The starting design is an 88-residue helical minibinder set against a DUF503 domain-containing protein.

Target sequence: MKKTFELTHPKIKIDRMVESVKHEVKKYLKRERNKTLPEGADYWDFDCKIGKSAQTADVIHVATISQQIDTLITEGVTSFYLEVLVKPAIRTFEEKE

Starting binder: GKKKIIKGLKKLASKFLKKAKDEEIRENANSIRNVDDDSTLLELLLKAMSLKNDAKEMSKKNYKKYSKEIDKLIAEAVKLIKEAEANQ

The two are predicted to dock like this:
């Protein structure tokens, strides 16, 4: 997922829009985690970025997406970029990074 | 009503699946095509807005082609949300 979310509409309170965006992201993550794994993968992991734009987006952990959205809202943004790229992952005890 | 919005979103989503090459745009369109009849009006509003963003990412031509239809769905969803808030 590489998306810019528009948070404002003249007639809808931003808090309602934010709650609905968070719900949409949660549904996306659940759907991706349930997909059939490719050969050689043990689980689905995610590379995430968030920011005011794609060019200024910072790397974040997938578990912090909701908190990071809240931080952007307190900064007064009316839209934000979210990147959630699913990747197959392999559990190894010997691998470091 | 709400069913009219859902039907319009599913129709647009099917058109996007035929045109879009980007896997993420196609995935979003497929999700919208399968939207639940129990979806809230606010969920439907965000889905309509996401299709508008996807049309823009596809091309300027697609954005202009679909914006009016999407804006009608957005406006209807907002109308119903405001009516629900006022009506209690």
């Amino acid at each position: 997922m590489k998306k810019t979310f528009e948070l404002t509409h003249p007639k809808i309170k931003i808090d309602r829009m934010v709650e609905s965006v968070k719900h949409e992201v949660k549904k996306y993550l659940k759907r991706e985690r349930n997909k059939t794994l490719p050969e050689g993968a043990d689980y689905w992991d995610f590379d995430c970025k968030i920011g005011k734009s794609a060019q200024t987006a910072d790397v974040i952990h997938v578990a912090t997406i909701s908190q990071q959205i809240d931080t952007l809202i307190t900064e007064g943004v009316t839209s934000f970029y979210l990147e959630v790229l699913v990747k197959p992952a392999i559990r190894t005890f010997e691998e470091k990074e | 009503g709400k069913k009219k919005i859902i039907k319009g979103l599913k129709k647009l989503a099917s058109k996007f699946l035929k045109k879009a090459k980007d896997e993420e745009i196609r995935e979003n369109a497929n999700s919208i095509r399968n939207v639940d009849d129990d979806s809230t009006l606010l969920e439907l509003l965000l889905k309509a807005m996401s299709l508008k963003n996807d049309a823009k990412e596809m091309s300027k031509k697609n954005y202009k082609k679909y914006s009016k239809e999407i804006d009608k769905l957005i406006a209807e969803a907002v109308k119903l949300i405001k009516e629900a808030e006022a009506n209690q």

Binder helix 3 lies along a target helix, resting Leu42, Leu45, Leu46 and Met49 on a surface that includes the target's Arg16, Met17, Ser20 and Val21. Helix 4 covers the target loop holding His9, Lys11 and Ile12, while helix 2 reaches Lys2 and Lys3 on the target's first strand. All structures and binding effects here are computed estimates, untested by experiment. Each trial modifies the best design so far, called the incumbent.

## Trial 1: Tyrosine at 49

Binder Met49 rests against target Glu6 and Met17. What happens when p.Met49Tyr puts a ring there?

Result: The variant is predicted to bind far worse, and the model cannot place it reliably. A rigid ring probably fits poorly where flexible methionine can adapt.

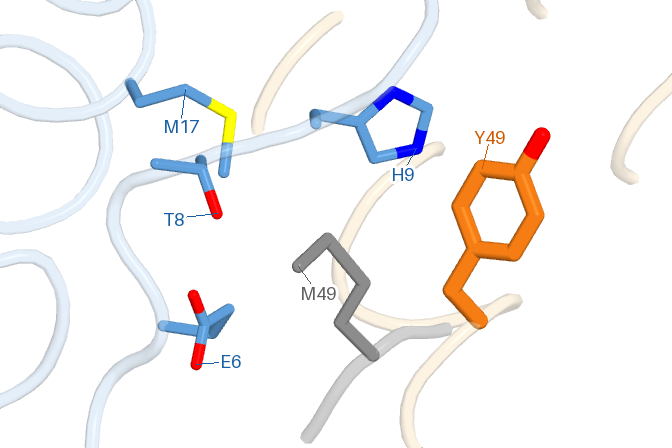
The p.Met49Tyr swap near target Glu6, Thr8, His9 and Met17, with the old side chain gray, the new one orange and target residues blue. These views use one predicted model apiece and draw its polar contacts as dashes; the text counts only contacts that most of the models share.

## Trial 2: Tyrosine at 74

On binder helix 4, Ile74 only grazes target His9. How does the larger side chain of p.Ile74Tyr fare?

Result: This swap is computed to be highly unfavorable, leaving no trustworthy pose. There may be little spare room beside the target loop, despite the light contact.

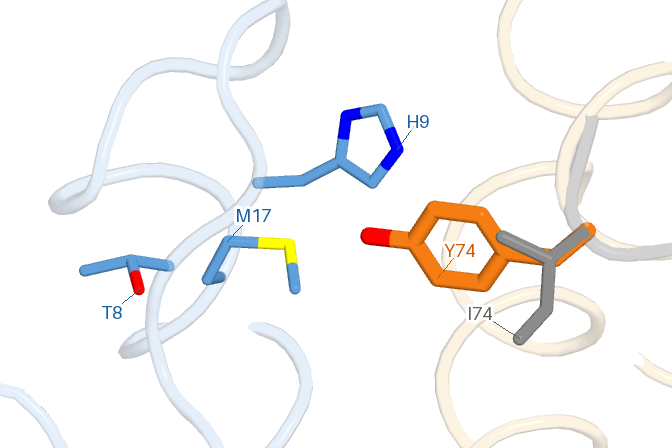
The p.Ile74Tyr variant overlaid on the earlier pose, with target Thr8, His9 and Met17.

## Trial 3: Glutamine at 43

Binder Glu43, on helix 3, touches target His23 and forms a salt bridge with target Lys27. What does neutralizing it with p.Glu43Gln do?

Result: It is predicted to be harmless but no improvement, so the incumbent stays. Gln43 hydrogen-bonds to target His23 and makes a backbone hydrogen bond with target Ser20, perhaps offsetting the lost bridge.

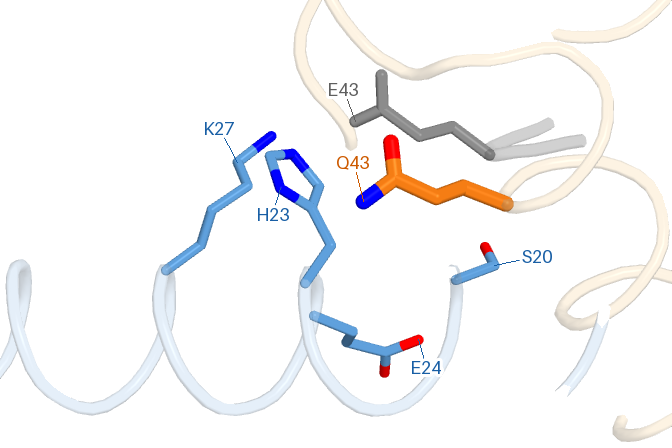
The p.Glu43Gln swap beside target Ser20, His23, Glu24 and Lys27.

## Trial 4: Positions 31 and 53

Neither Ser31 on binder helix 2 nor Asn53 on helix 3 touches the target consistently. What comes of lengthening both, with p.Ser31Glu and p.Asn53Gln?

Result: The pair is predicted to be helpful, and both enter the incumbent. Glu31 forms a salt bridge with target Arg31, though it also approaches the like-charged target Glu24. Gln53 hydrogen-bonds to the backbone of target Thr4. Extra reach plausibly helps, but the credit cannot be divided between the swaps.

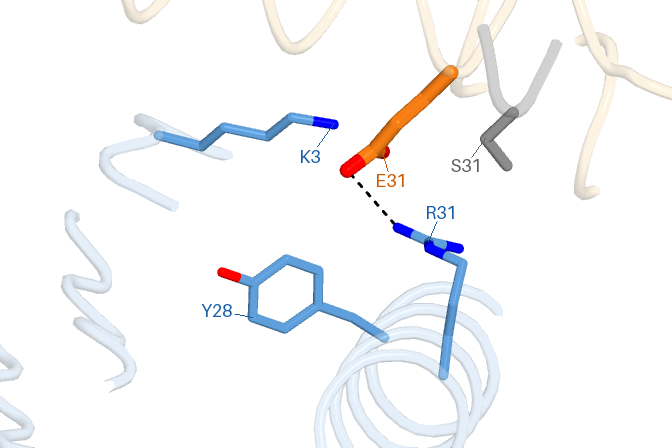
The p.Ser31Glu swap with target Lys3, Tyr28 and Arg31.

## Trial 5: Serine at 78

Binder Val78 nestles against His9, Lys11 and Ile12 of the target loop. How does the small, polar replacement p.Val78Ser compare?

Result: Predicted binding is much worse, with no dependable placement. Serine likely offers too little nonpolar surface to fill this niche.

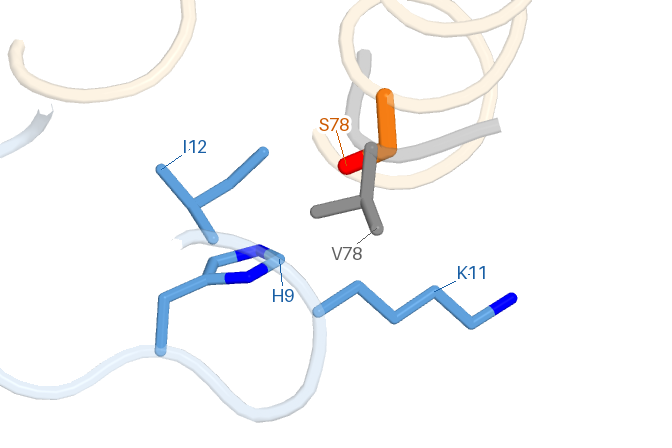
The p.Val78Ser swap facing target His9, Lys11 and Ile12.

## Trial 6: Positions 42 and 43

Binder Leu42 leans on target Arg16, and its neighbor Glu43 pairs with target Lys27. What follows from combining p.Leu42Ala and p.Glu43Ile?

Result: Together they are computed to be strongly unfavorable, and the binder's position becomes uncertain. Lost packing at 42, a branched side chain at 43, or both could be responsible.

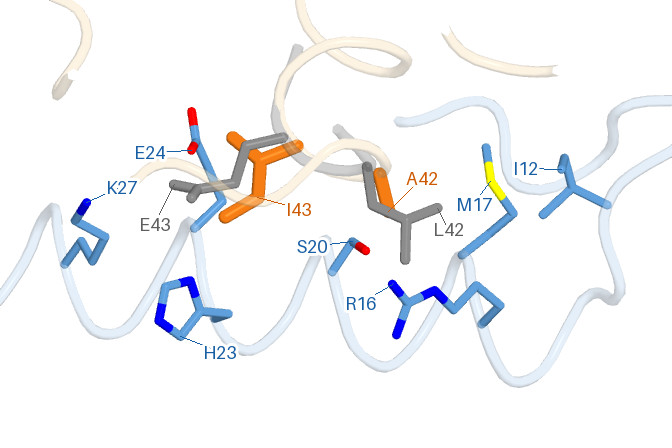
The p.Leu42Ala and p.Glu43Ile swaps with target residues including Arg16, Ser20, Glu24 and Lys27.

## Trial 7: Serine at 42

What if only binder Leu42, the contact with target Arg16, changes through p.Leu42Ser?

Result: This is predicted to be very harmful, again without a reliable complex. Arginine has a hydrocarbon stem beneath its charged tip, which leucine can probably cover and serine cannot.

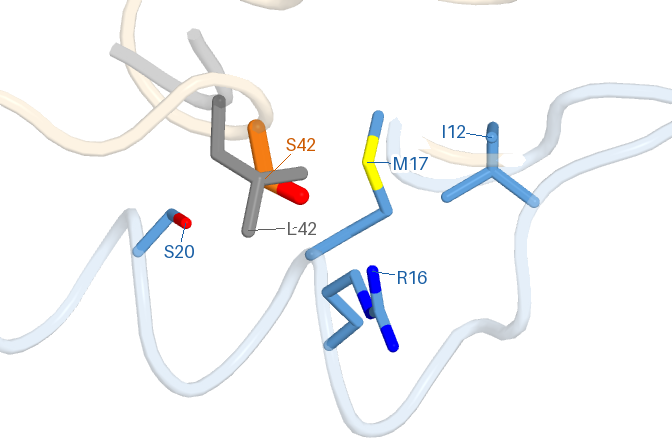
The p.Leu42Ser swap among target Ile12, Arg16, Met17 and Ser20.

## Trial 8: Alanine at 43

Binder Glu43 still bridges to target Lys27. What is the effect of trimming it to a methyl group with p.Glu43Ala?

Result: The variant is predicted to bind better and becomes the incumbent. Ala43 sits against target Glu24, binder Leu42 gains contact with target Ser20, and binder Lys47 regains the salt bridge to target Glu24 that it had at the start. A small, neutral residue may let the helices settle together while removing an acid from beside another acid.

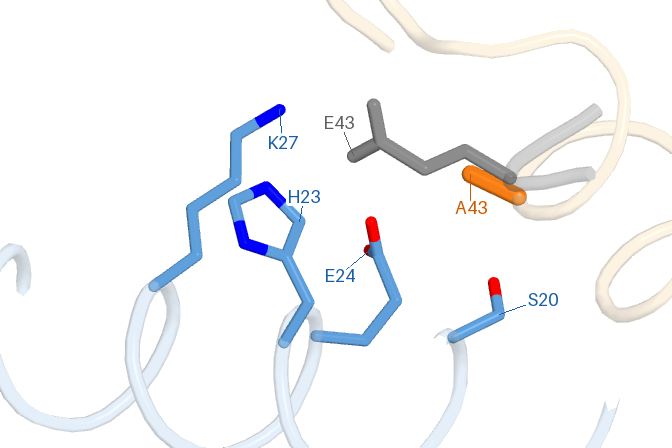
The p.Glu43Ala swap opposite target Ser20, His23, Glu24 and Lys27.

## Trial 9: Aspartate at 47

Lys47 on binder helix 3 now pairs with target Glu24. How does the charge reversal p.Lys47Asp play out?

Result: Much worse binding is predicted. Asp47 pairs with target Lys3 instead, and binder Glu31 loses a bridge it had formed to that lysine. Some packing appears elsewhere, but it apparently cannot make up for placing an acid near target Glu24.

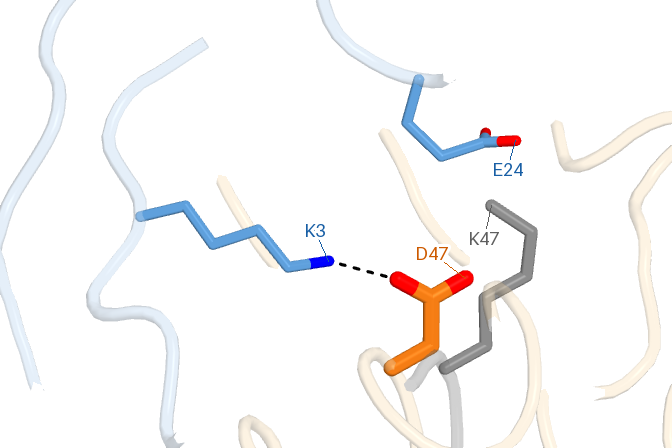
The p.Lys47Asp swap with target Lys3 and Glu24.

## Trial 10: Phenylalanine at 45

Binder Leu45 lies against target Met17. What does a bulkier hydrophobic residue, p.Leu45Phe, bring?

Result: The computed effect is strongly unfavorable. Phe45 reaches target His9 and Ile12 as well as Met17, which binder Leu46 now also touches. However, binder Met49 loses target Glu6 and Met17, and binder Val78 loses target His9. The ring seems to win its contacts by displacing its neighbors.

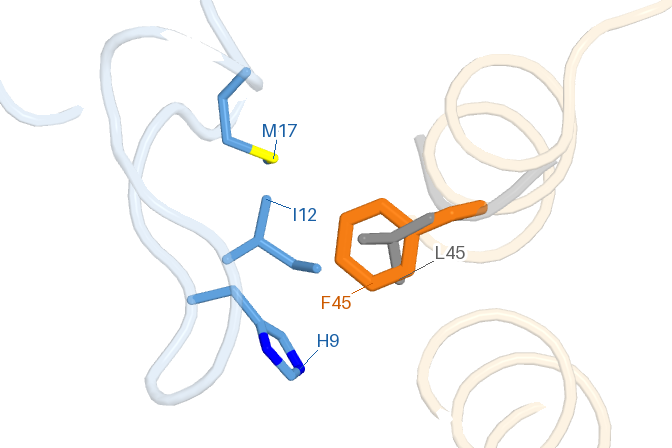
The p.Leu45Phe swap beside target His9, Ile12 and Met17.

## Trial 11: Lysine at 78

How does the target loop respond when p.Val78Lys replaces the binder valine touching its His9, Lys11 and Ile12?

Result: The swap is predicted to be severely harmful, and no convincing pose emerges. Lysine is long and would bring positive charge near target Lys11. Taken with serine, this suggests a preference for a compact, nonpolar residue.

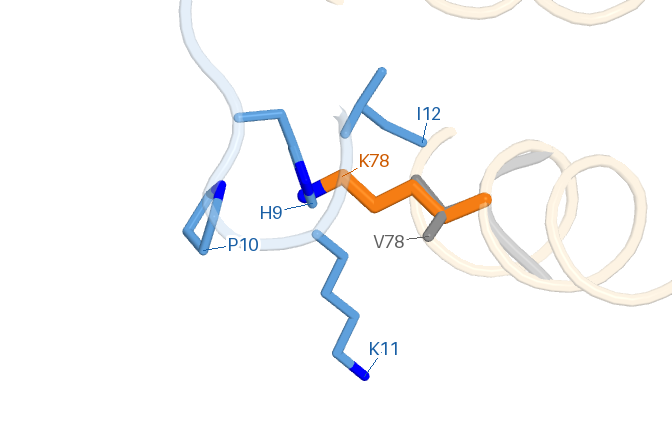
The p.Val78Lys variant overlaid on the earlier pose, with target His9, Pro10, Lys11 and Ile12.

## Trial 12: Lysine at 69

Glu69 on binder helix 4 has no lasting contact with the target. Does flipping its charge with p.Glu69Lys matter?

Result: Predicted binding is essentially unchanged, and the swap is not kept. Lys69 also stays clear of the target, which likely explains the indifference.

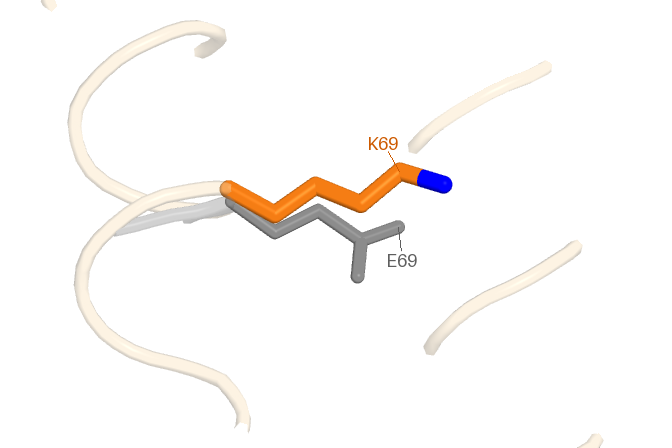
The p.Glu69Lys swap, with no target residue near enough to draw.

## Trial 13: Tyrosine at 31

Binder Glu31 forms salt bridges with target Lys3 and Arg31. What changes with p.Glu31Tyr?

Result: This variant is predicted to bind worse. Tyr31 lies against target Arg31 and hydrogen-bonds to target Glu24, but both bridges are gone. A negative charge appears to suit these two basic partners better than a neutral ring does.

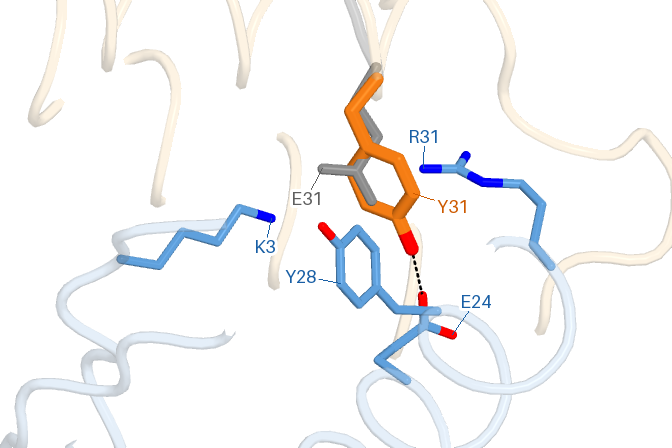
The p.Glu31Tyr swap among target Lys3, Glu24, Tyr28 and Arg31.

## Trial 14: Aspartate at 24

The binder's own Glu24, on helix 2, rests on target Lys2 and forms a salt bridge with it. What happens when p.Glu24Asp shortens it by one carbon?

Result: The swap is computed to be favorable and joins the incumbent. Asp24 still touches target Lys2 but lacks the salt bridge, so the contacts do not explain the gain.

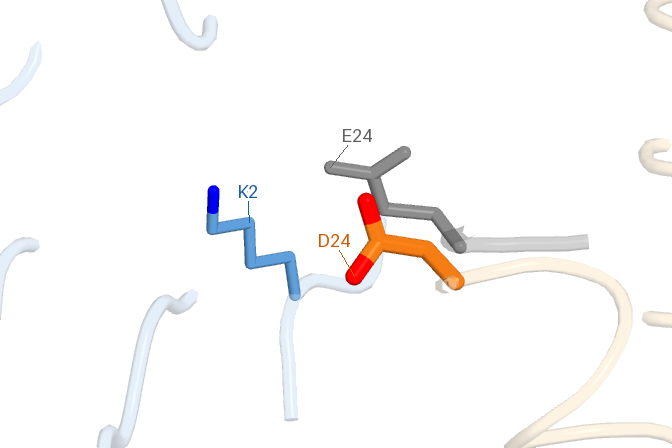
The p.Glu24Asp swap next to target Lys2.

## Trial 15: Isoleucine at 43

Binder Ala43 sits against target Glu24. How does p.Ala43Ile, a larger nonpolar residue, perform there?

Result: It is predicted to be very harmful. Ile43 keeps that contact, but farther along the helix, binder Gln53 loses its hydrogen bond to target Thr4. Since the unbranched glutamate and glutamine are tolerated at 43, bulk close to the backbone may be shifting the helix.

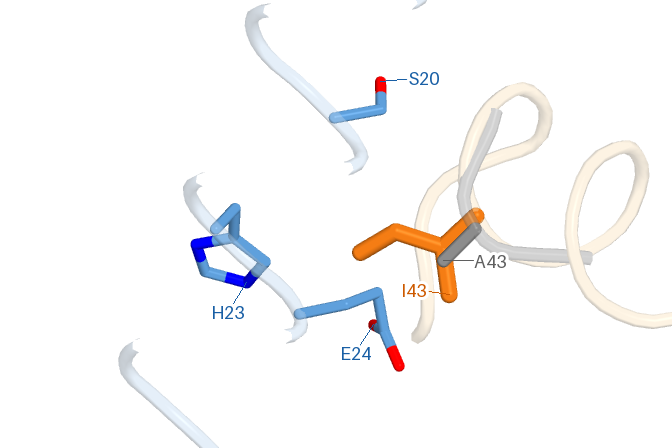
The p.Ala43Ile swap facing target Ser20, His23 and Glu24.

## Trial 16: Isoleucine at 24

Binder Asp24 touches target Lys2. What does p.Asp24Ile do by trading the acid for a hydrocarbon?

Result: The variant is predicted to bind far worse. Ile24 still meets target Lys2, while the bond from binder Gln53 to target Thr4 disappears. An acid may help align the binder along this lysine-bearing strand even without a direct salt bridge.

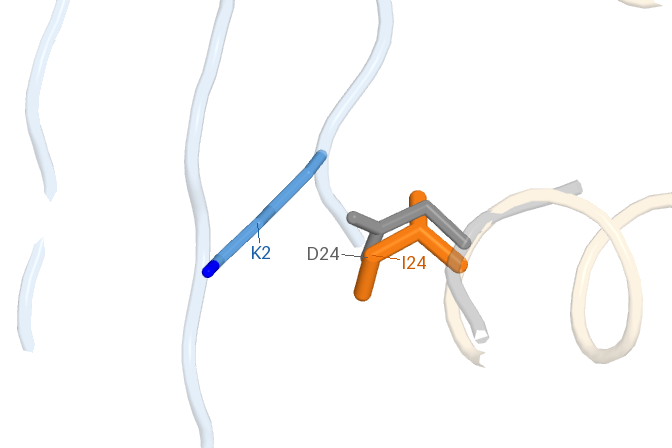
The p.Asp24Ile swap alongside target Lys2.

## The final design

The best design is the incumbent from trial 14, carrying p.Glu24Asp, p.Ser31Glu, p.Glu43Ala and p.Asn53Gln. It is predicted to bind far better than the start, and its interface is modeled with confidence.

Final binder: GKKKIIKGLKKLASKFLKKAKDEDIRENANEIRNVDDDSTLLALLLKAMSLKQDAKEMSKKNYKKYSKEIDKLIAEAVKLIKEAEANQ

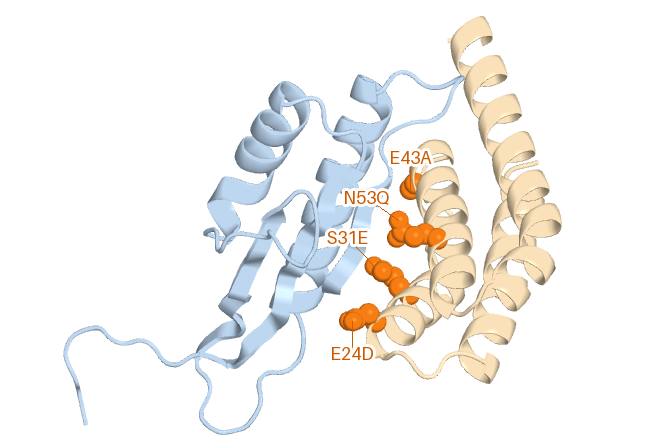
The final complex, with the target pale blue, the binder pale orange and side chains that differ from the start as orange spheres.

## What this target wants

The predictions favor a nonpolar, nonaromatic center made of binder Leu42, Leu45, Met49 and Val78, covering target Arg16, Met17 and the nearby loop. At binder position 43, little alanine does best among the residues tried.

Around that center, they favor complementary charges: binder Lys47 for target Glu24, binder Glu31 for target Lys3 and Arg31, and a short acid at binder position 24 beside target Lys2. Binder Gln53 reaches the backbone of target Thr4, though its swap is never tested alone. Binder Asn28, Leu46, Ile81, Lys82 and Glu85 also meet the target, but no trial varies them.

The modeled outcomes argue against aromatic rings at binder positions 31, 45, 49 and 74, serine at 42 or 78, lysine at 78, isoleucine at 24 or 43, and an acid at 47. They also favor judging each swap across the whole interface, since a residue can gain contacts while its neighbors lose theirs.